# Shaping a minibinder against an amidohydrolase-related protein

The target was an amidohydrolase-related domain-containing protein from Actinomycetes, and the binder was a helical miniprotein of 67 residues.

Target sequence: MFRASAPLVDTHAHIFYRGLTPTANARYVPHYDATLDQYLSVLTAHGVARGVLVQPSFLGSDNSYLLTALAAEPDRLRGVVVVDDATLQCELSEERVRALDAAGVRGVRLNLVGQPVPDLFSASWMVAGEVMADSRWHLEIQASGQQWLELAPALSAWPTKLVIDHLGLPKREHPGAIEAVLNLAGLDKCWVKVSAPYRSSYDQAESIFSLFLKRGSTDRLLYGSDWPFTRHEDNGYPELLAWARKLAGEELLNRMMTTNAYTLLEWPAESDNLVAEPILQRPN

Starting binder: MSERERELEEALRAIREHLGVRPEDVRAALDPETIRAIGERARRGGPDLVPLRFMLRRAVREAARRR

Predicted starting complex, target first:
Amino acid sequence: MFRASAPLVDTHAHIFYRGLTPTANARYVPHYDATLDQYLSVLTAHGVARGVLVQPSFLGSDNSYLLTALAAEPDRLRGVVVVDDATLQCELSEERVRALDAAGVRGVRLNLVGQPVPDLFSASWMVAGEVMADSRWHLEIQASGQQWLELAPALSAWPTKLVIDHLGLPKREHPGAIEAVLNLAGLDKCWVKVSAPYRSSYDQAESIFSLFLKRGSTDRLLYGSDWPFTRHEDNGYPELLAWARKLAGEELLNRMMTTNAYTLLEWPAESDNLVAEPILQRPN
Amino acid sequence: MSERERELEEALRAIREHLGVRPEDVRAALDPETIRAIGERARRGGPDLVPLRFMLRRAVREAARRR
């Protein structure tokens, strides 16, 4: 009997097209399309079965294209949304979270690069956090440098799972921030995306990765492509997979794309019975 | 006793007084810097105390399950 391999998960990618309306305060808006169909073609070309779509910051809290994609491919895609923190009670009400969860949403992202750090100890955020925790969602954070020192106490107490984007965007000149990231990653609720080394630097990304191996659990590392690599389009999907393979090795990379991702997302493997197509059968 | 240790003990007392959670449970659930931040918030008071108490009690319960 032949075995089907466990479906590989790419935990971090973005989709958009030029007809969408960016937020008024967007710092960067791509002048090209990165459509759902293009992403699915990239996944298929590289033997990746599943993807997690993360709302791009420049689209703000209008998650409609992401939600359309989840509806089109409910067996292959999950989503992480952006919300407007001025209206958290509406956007993260129990009813709304239940609807988003049924649609395949599994978390909320804060992209804080170039932004003030929100007060996660505020009543509105803490109430939202309890609603998210009841649905077993995660809070996903892209932050850098001194922002990690501001965030660390609230994230340590935060009621949901946590996901640190892009290895925490390490900056060697902020060793206290690197230590804060490592301490957060040591928590049982905290996961780290090994992704987008170009958003810090390859050298710094690789350096902090070795520290995660020494201090943290390899069971909570994830792989994300960060496709389509906005502002860094000279990168390629196979080259980033190769980078992660060289850094983590085959066995750990496989776990980062399978069991680790399945656990975070509560997304079981589709092939729990080992089945393969017989070689002798041909379509004709 | 260092100044950081005194601040930690003050934070634990504020948590007990304002949030009603035992110091030993808080120490088992959270790191010292997080405890100090919560203690400072607890001493300030205000409308955030209710959700802070719920969050803290959840953290304590989760830590207890893992032990």
């Amino acid at each position: 009997m032949f075995r089907a391999s466990a479906p590989l998960v790419d935990t971090h990618a973005h989709i958009f097209y030029r007809g969408l309306t960016p937020t008024a305060n967007a710092r960067y808006v791509p002048h090209y399309d990165a459509t759902l169909d293009q992403y699915l073609s990239v996944l298929t070309a590289h033997g990746v079965a599943r993807g997690v779509l993360v709302q791009p910051s420049f689209l703000g809290s209008d998650n409609s294209y992401l939600l359309t994609a989840l509806a089109a491919e409910p067996d292959r895609l999950r989503g992480v949304v952006v919300v407007d923190d001025a209206t958290l009670q509406c956007e993260l009400s129990e009813e709304r979270v239940r609807a988003l969860d049924a649609a395949g949403v599994r978390g909320v992202r804060l992209n804080l690069v170039g932004q003030p750090v929100p007060d996660l100890f505020s009543a509105s955020w803490m109430v939202a956090g309890e609603v998210m925790a009841d649905s077993r969602w995660h809070l996903e954070i892209q932050a850098s440098g001194q922002q990690w020192l501001e965030l660390a106490p609230a994230l340590s107490a935060w009621p949901t799972k946590l996901v640190i984007d892009h290895l925490g965007l390490p900056k060697r000149e902020h060793p206290g921030a690197i230590e804060a990231v490592l301490n957060l990653a040591g928590l049982d609720k905290c996961w780290v995306k090994v992704s987008a080394p170009y958003r810090s630097s390859y050298d710094q990304a690789e350096s902090i990765f070795s520290l995660f191996l020494k201090r943290g659990s390899t069971d909570r590392l994830l792989y994300g492509s960060d496709w389509p690599f906005t502002r860094h389009e000279d990168n390629g999907y196979p080259e980033l997979l190769a980078w992660a393979r060289k850094l983590a090795g085959e066995e750990l990379l496989n776990r980062m794309m399978t069991t680790n991702a399945y656990t975070l997302l509560e997304w079981p493997a589709e092939s729990d019975n080992l089945v393969a197509e017989p070689i002798l059968q041909r379509p004709n | 006793m260092s100044e950081r240790e005194r601040e930690l003990e003050e934070a634990l007392r504020a948590i007990r007084e304002h949030l009603g959670v035992r110091p030993e449970d808080v120490r088992a659930a959270l790191d010292p810097e997080t405890i100090r931040a919560i203690g400072e918030r607890a001493r300030r008071g205000g409308p955030d105390l209710v959700p802070l108490r719920f969050m803290l009690r959840r953290a304590v319960r989760e830590a207890a399950r893992r032990r």

The target site combined nonpolar residues (Phe121, Ala123, Met126, Val127), acidic residues (Asp119, Glu130, Asp134) and a stretch including Pro153, Ser156, Ala157 and Pro159. Below, residues numbered above 100 belong to the target and all others to the binder.

All structures and binding outcomes were predictions, with no experimental measurements behind them. Each variant was built from and compared with the baseline, the best design up to that point.

## 1. Asp31Pro

Asp31 lay in a loop of the starting binder, which had no reliable pose on the target. The Asp31Pro variant looked like a better binder in the prediction and became the baseline. Pro31 rested against target Ser156. Proline restricts the backbone, so it may have steadied the loop leading into helix 3.

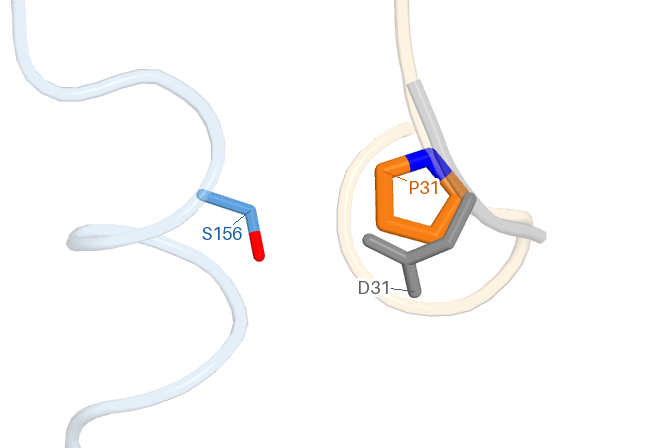
Asp31Pro beside target Ser156, with the old side chain gray, the new one orange and the target blue. Only one of the repeated predictions is pictured each time, with dashes for its possible hydrogen bonds; some don't hold up in repeat predictions, and the text doesn't count them.

## 2. Thr34Val

Thr34, in helix 3, touched target Pro153 and Ser156 and hydrogen-bonded to the Pro153 backbone. In terms of predicted binding, Thr34Val made the binder far inferior to the baseline. No dependable pose remained. Valine resembles threonine in shape but lacks its hydroxyl, suggesting that the hydrogen bond mattered.

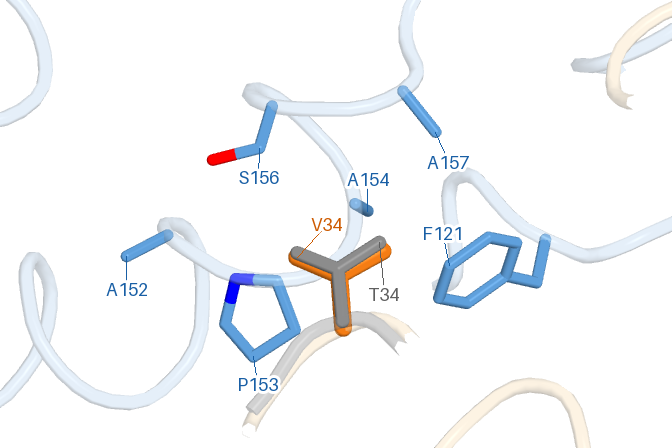
Thr34Val laid onto the baseline pose, near target Pro153 and Ser156.

## 3. Leu52Ala

Leu52, in helix 4, sat against target Phe121 and Met126. I'd call Leu52Ala a heavy loser for predicted binding. The binder could no longer be placed reliably, probably because alanine was too short to cover this nonpolar patch.

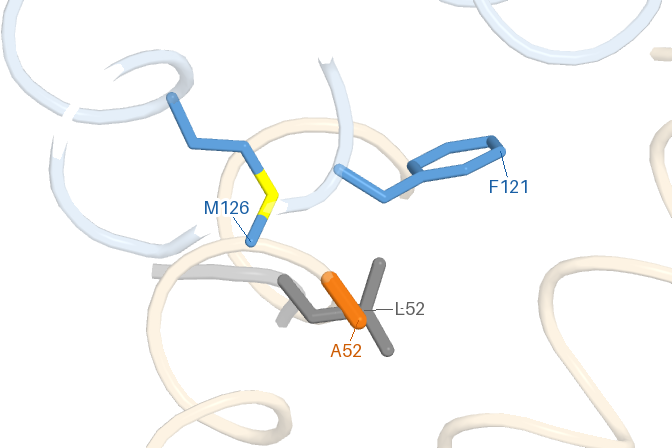
Leu52Ala laid onto the baseline pose, with target Phe121 and Met126.

## 4. Pro51Ile

Pro51, also in helix 4, contacted target Ala123 and Met126. As modelled, the Pro51Ile variant looked like a worse binder than the baseline. Ile51 kept both contacts and added Val127, while binder Glu33 reached Pro153, but Asp48 lost its packing against Ser122. The larger side chain may have shifted the binder, costing more than the added contacts repaid.

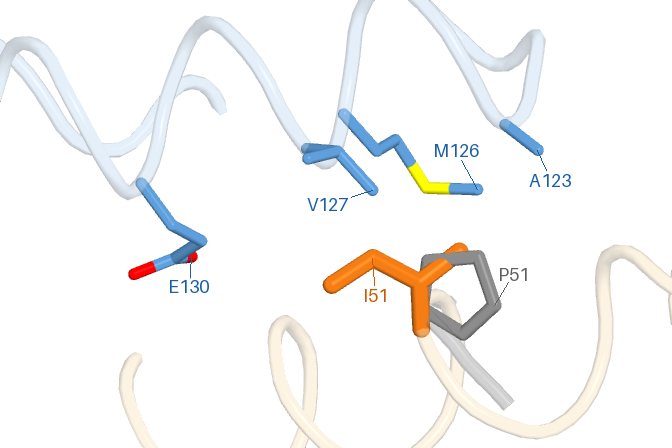
Pro51Ile with target Ala123, Met126, Val127 and Glu130.

## 5. Arg58Met

From helix 4, Arg58 formed salt bridges with target Glu130 and Asp134 and lay against Glu130 and Pro159. For computed binding, Arg58Met left the design far inferior to the baseline. Its placement became uncertain. Methionine is long and flexible but uncharged, so the lost salt bridges were a likely cause.

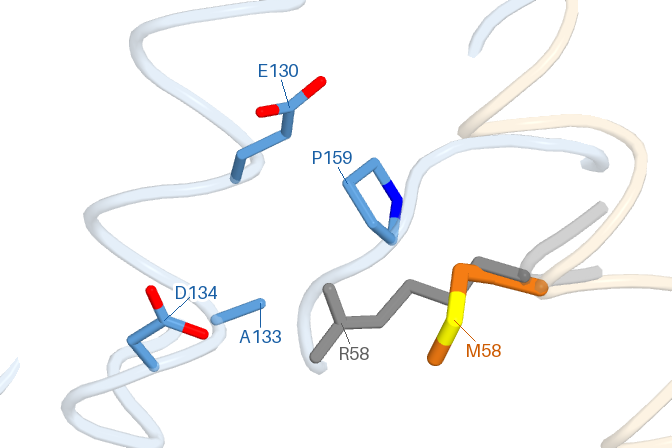
Arg58Met with target Glu130, Asp134 and Pro159.

## 6. Glu7Arg/Arg36Val

Neither Glu7 in helix 1 nor Arg36 in helix 3 touched the target consistently. I'd call Glu7Arg/Arg36Val neutral for predicted binding, and the pair was not carried forward. The new residues made no lasting contact either, which probably explained why such large chemical changes were tolerated together.

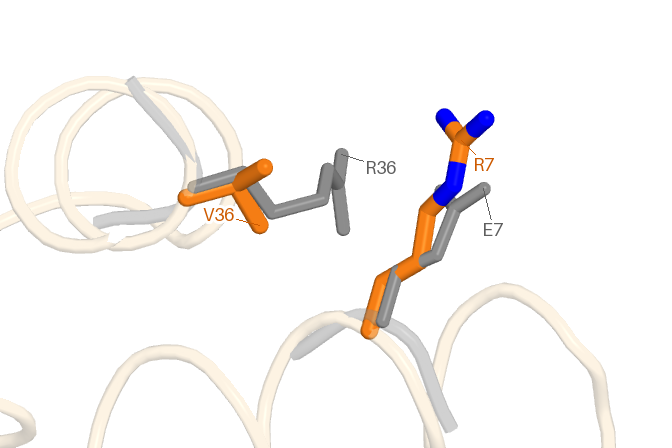
Glu7Arg/Arg36Val, with no target residue near enough to draw.

## 7. Pro51Tyr

This mutation put an aromatic ring where proline met target Ala123 and Met126. The Pro51Tyr variant looked like a worse binder than the baseline in the prediction. Like isoleucine, tyrosine added Val127, while binder Asp48 lost Ser122 and, this time, its hydrogen bond to the Ala123 backbone. Extra bulk again seemed to disturb the neighboring fit.

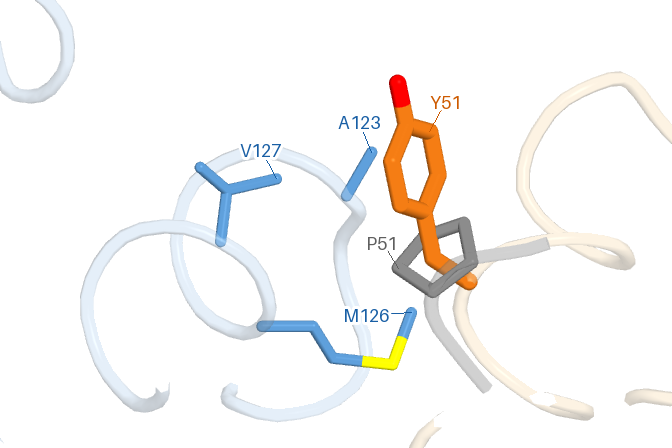
Pro51Tyr with target Ala123, Met126 and Val127.

## 8. Thr34Phe

Phenylalanine replaced the threonine that hydrogen-bonded to target Pro153. In terms of modelled binding, Thr34Phe made the binder far inferior to the baseline. No convincing pose emerged. The ring may have crowded the site, but the missing hydroxyl offered one explanation for both this result and that of valine.

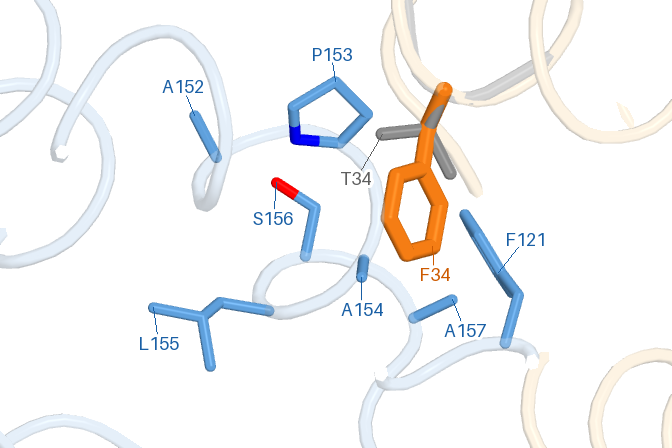
Thr34Phe laid onto the baseline pose, near target Phe121, Pro153 and Ser156.

## 9. Arg58Glu

This mutation reversed the charge that paired with target Glu130 and Asp134. I'd call Arg58Glu a loser for expected binding, by a wide margin. The binder had no settled position, plausibly because glutamate both removed the salt bridges and repelled the two acids.

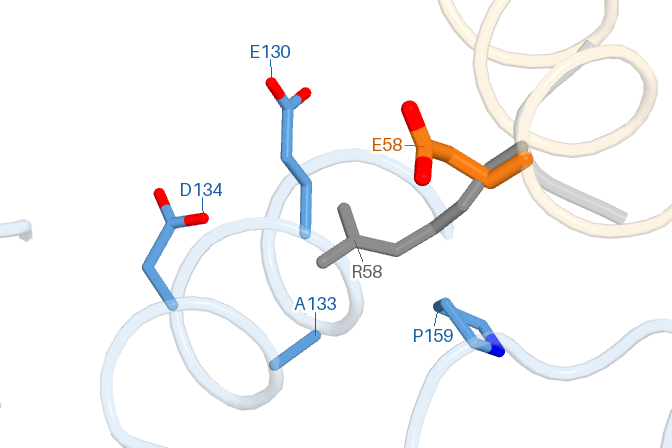
Arg58Glu with target Glu130, Asp134 and Pro159.

## 10. Pro51Asp

Aspartate took the place of the proline lying against target Ala123 and Met126. As computed, the Pro51Asp variant looked like a much worse binder than the baseline. Unlike the isoleucine and tyrosine variants, it had no reliable pose. Burying a charge against nonpolar residues was probably costlier than adding bulk.

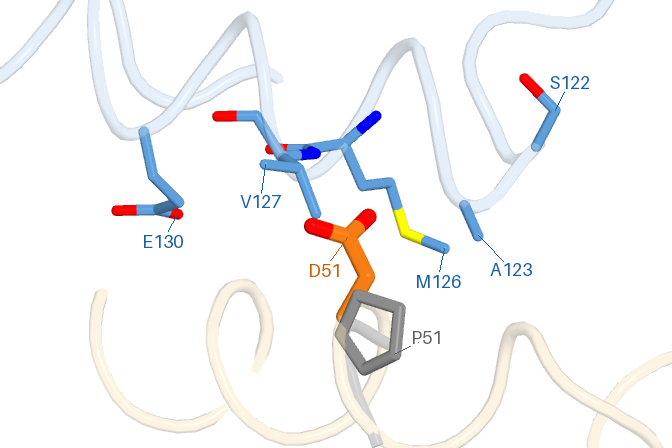
Pro51Asp laid onto the baseline pose, near target Ala123, Met126 and Glu130.

## 11. Ile38Met/Met55Arg

Ile38 in helix 3 touched target Phe121, while Met55 in helix 4 touched Phe121, Met126 and Ala157. For predicted binding, Ile38Met/Met55Arg made the design far inferior to the baseline. The complex became poorly defined. A charged arginine in the nonpolar patch was a plausible cause, although this variant alone could not separate the two mutations.

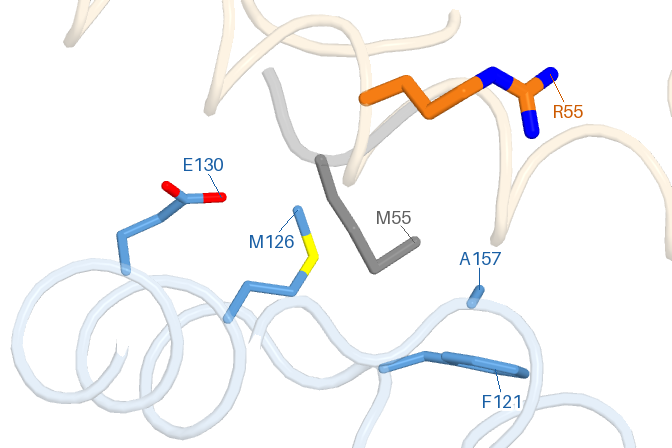
Met55Arg with target Phe121, Met126, Glu130 and Ala157.

## 12. Arg58His

Histidine replaced the arginine bridging target Glu130 and Asp134. I'd call Arg58His a loser for predicted binding. His58 stayed against Pro159 and hydrogen-bonded to its backbone, but both salt bridges disappeared, as did binder Phe54's contact with Glu130. Histidine is shorter and mostly uncharged, and its new hydrogen bond may explain why it cost less than methionine or glutamate.

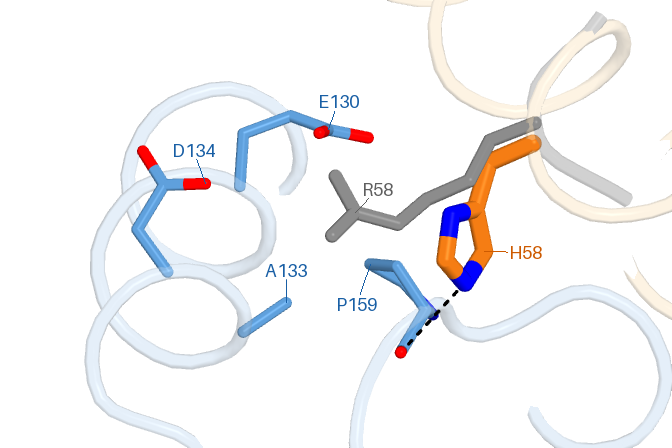
Arg58His with target Glu130, Asp134 and Pro159.

## 13. Asp48Glu/Phe54Val

In helix 4, Asp48 touched target Ser122 and Ala123 and hydrogen-bonded to the latter's backbone, while Phe54 leaned on Glu130. The Asp48Glu/Phe54Val variant looked like a better binder in the prediction and became the baseline. Val54 still touched Glu130, whereas Glu48 gave up the hydrogen bond and sat near the similarly charged Asp119. These contacts did not explain the gain, and neither mutation could be credited alone.

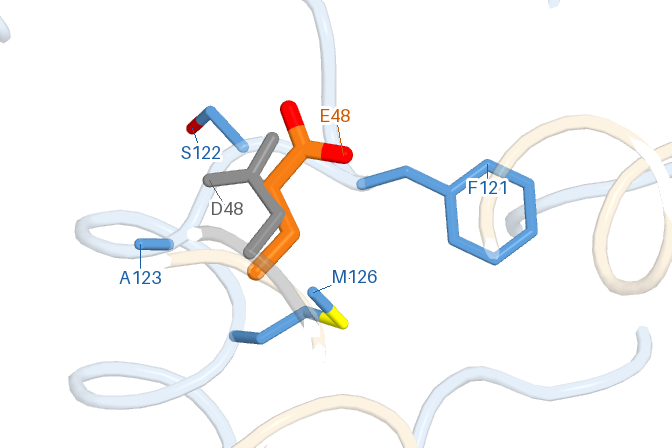
Asp48Glu with target Phe121, Ser122, Ala123 and Met126.

## 14. Ile38Met

Ile38, which contacted target Phe121, was now changed by itself. In terms of predicted binding, Ile38Met made the binder superior to the baseline, and it was kept. Met38 still met Phe121, while binder Glu48 gained contact with Met126 and Thr34 lost contact with Ser156. Flexible methionine may have let the helices settle more favorably. The result also pointed to Met55Arg as the harmful mutation in variant 11, although the baseline had since changed.

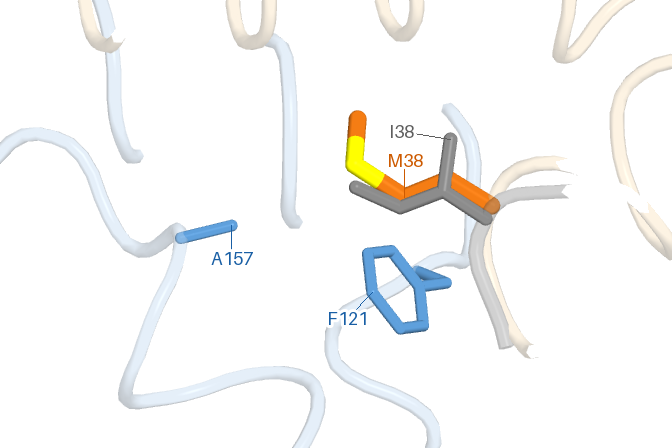
Ile38Met with target Phe121 and Ala157.

## 15. Glu48Met/Leu52Phe

Glu48 lay against target Ala123 and Met126, close to Asp119, and Leu52 contacted Phe121 and Met126. I'd call Glu48Met/Leu52Phe a heavy loser for modelled binding. No trustworthy pose survived, even with a possible charge repulsion removed. Phenylalanine may have overfilled the leucine's space, but neither mutation was tested alone.

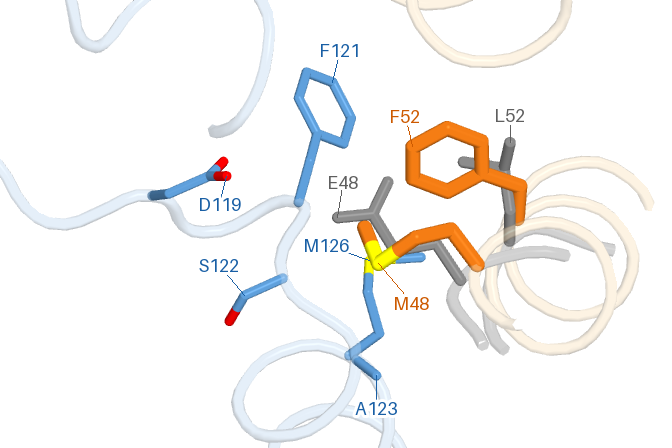
Glu48Met/Leu52Phe with target Asp119, Phe121, Ala123 and Met126.

## 16. Glu33Met

Glu33, in helix 3, rested against target Pro153. In the prediction, the Glu33Met variant looked like a much worse binder than the baseline. It could not be positioned with confidence, and that single contact did not explain so large a loss.

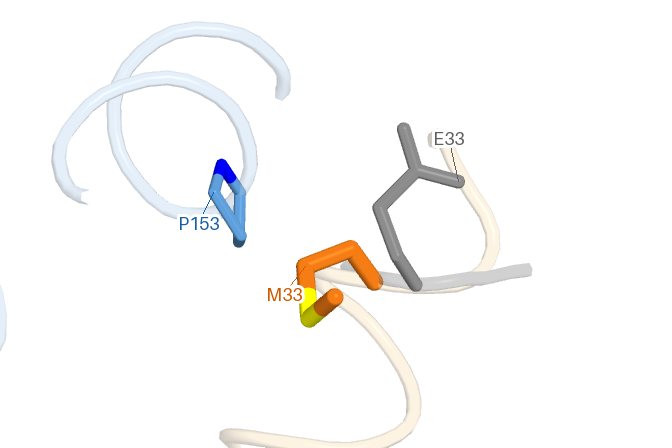
Glu33Met laid onto the baseline pose, beside target Pro153.

## What the target wanted from a binder

The best design was variant 14, carrying Asp31Pro/Ile38Met/Asp48Glu/Phe54Val. It had a confidently modelled interface and was predicted to bind far better than the start.

Final binder: MSERERELEEALRAIREHLGVRPEDVRAALPPETIRAMGERARRGGPELVPLRVMLRRAVREAARRR

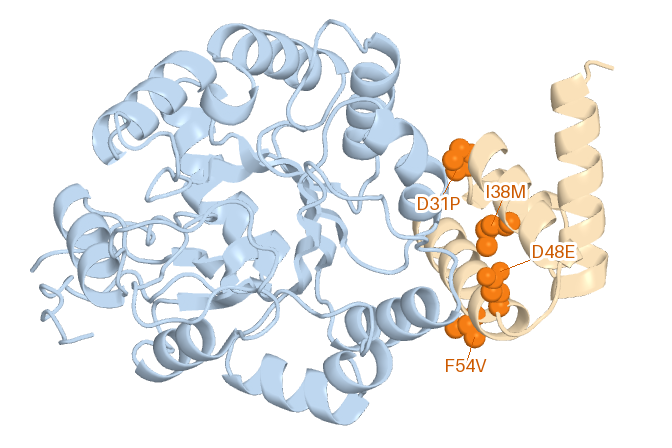
The final complex, with the target pale blue, the binder pale orange and side chains changed from the start as orange spheres.

The predictions favored a nonpolar center of flexible or medium-sized side chains. Binder Met38, Leu52 and Met55 covered target Phe121, with the latter two also meeting Met126. Beside them, compact Pro51 did better than bulkier or acidic replacements.

Around that center, they favored specific polar partners: Thr34's hydroxyl for the target's Pro153 backbone, and the long, positive Arg58 for Glu130 and Asp134. Binder Arg41 also formed a salt bridge with Asp119, though it was never varied. Proline was preferred to aspartate at loop position 31, and glutamate to methionine at 33, while Glu48 and Val54 were supported only as a pair.

The predictions argued against removing the hydroxyl at 34, shrinking Leu52, neutralizing or reversing the charge at 58, and putting a charge into the nonpolar patch at 51 or, probably, 55.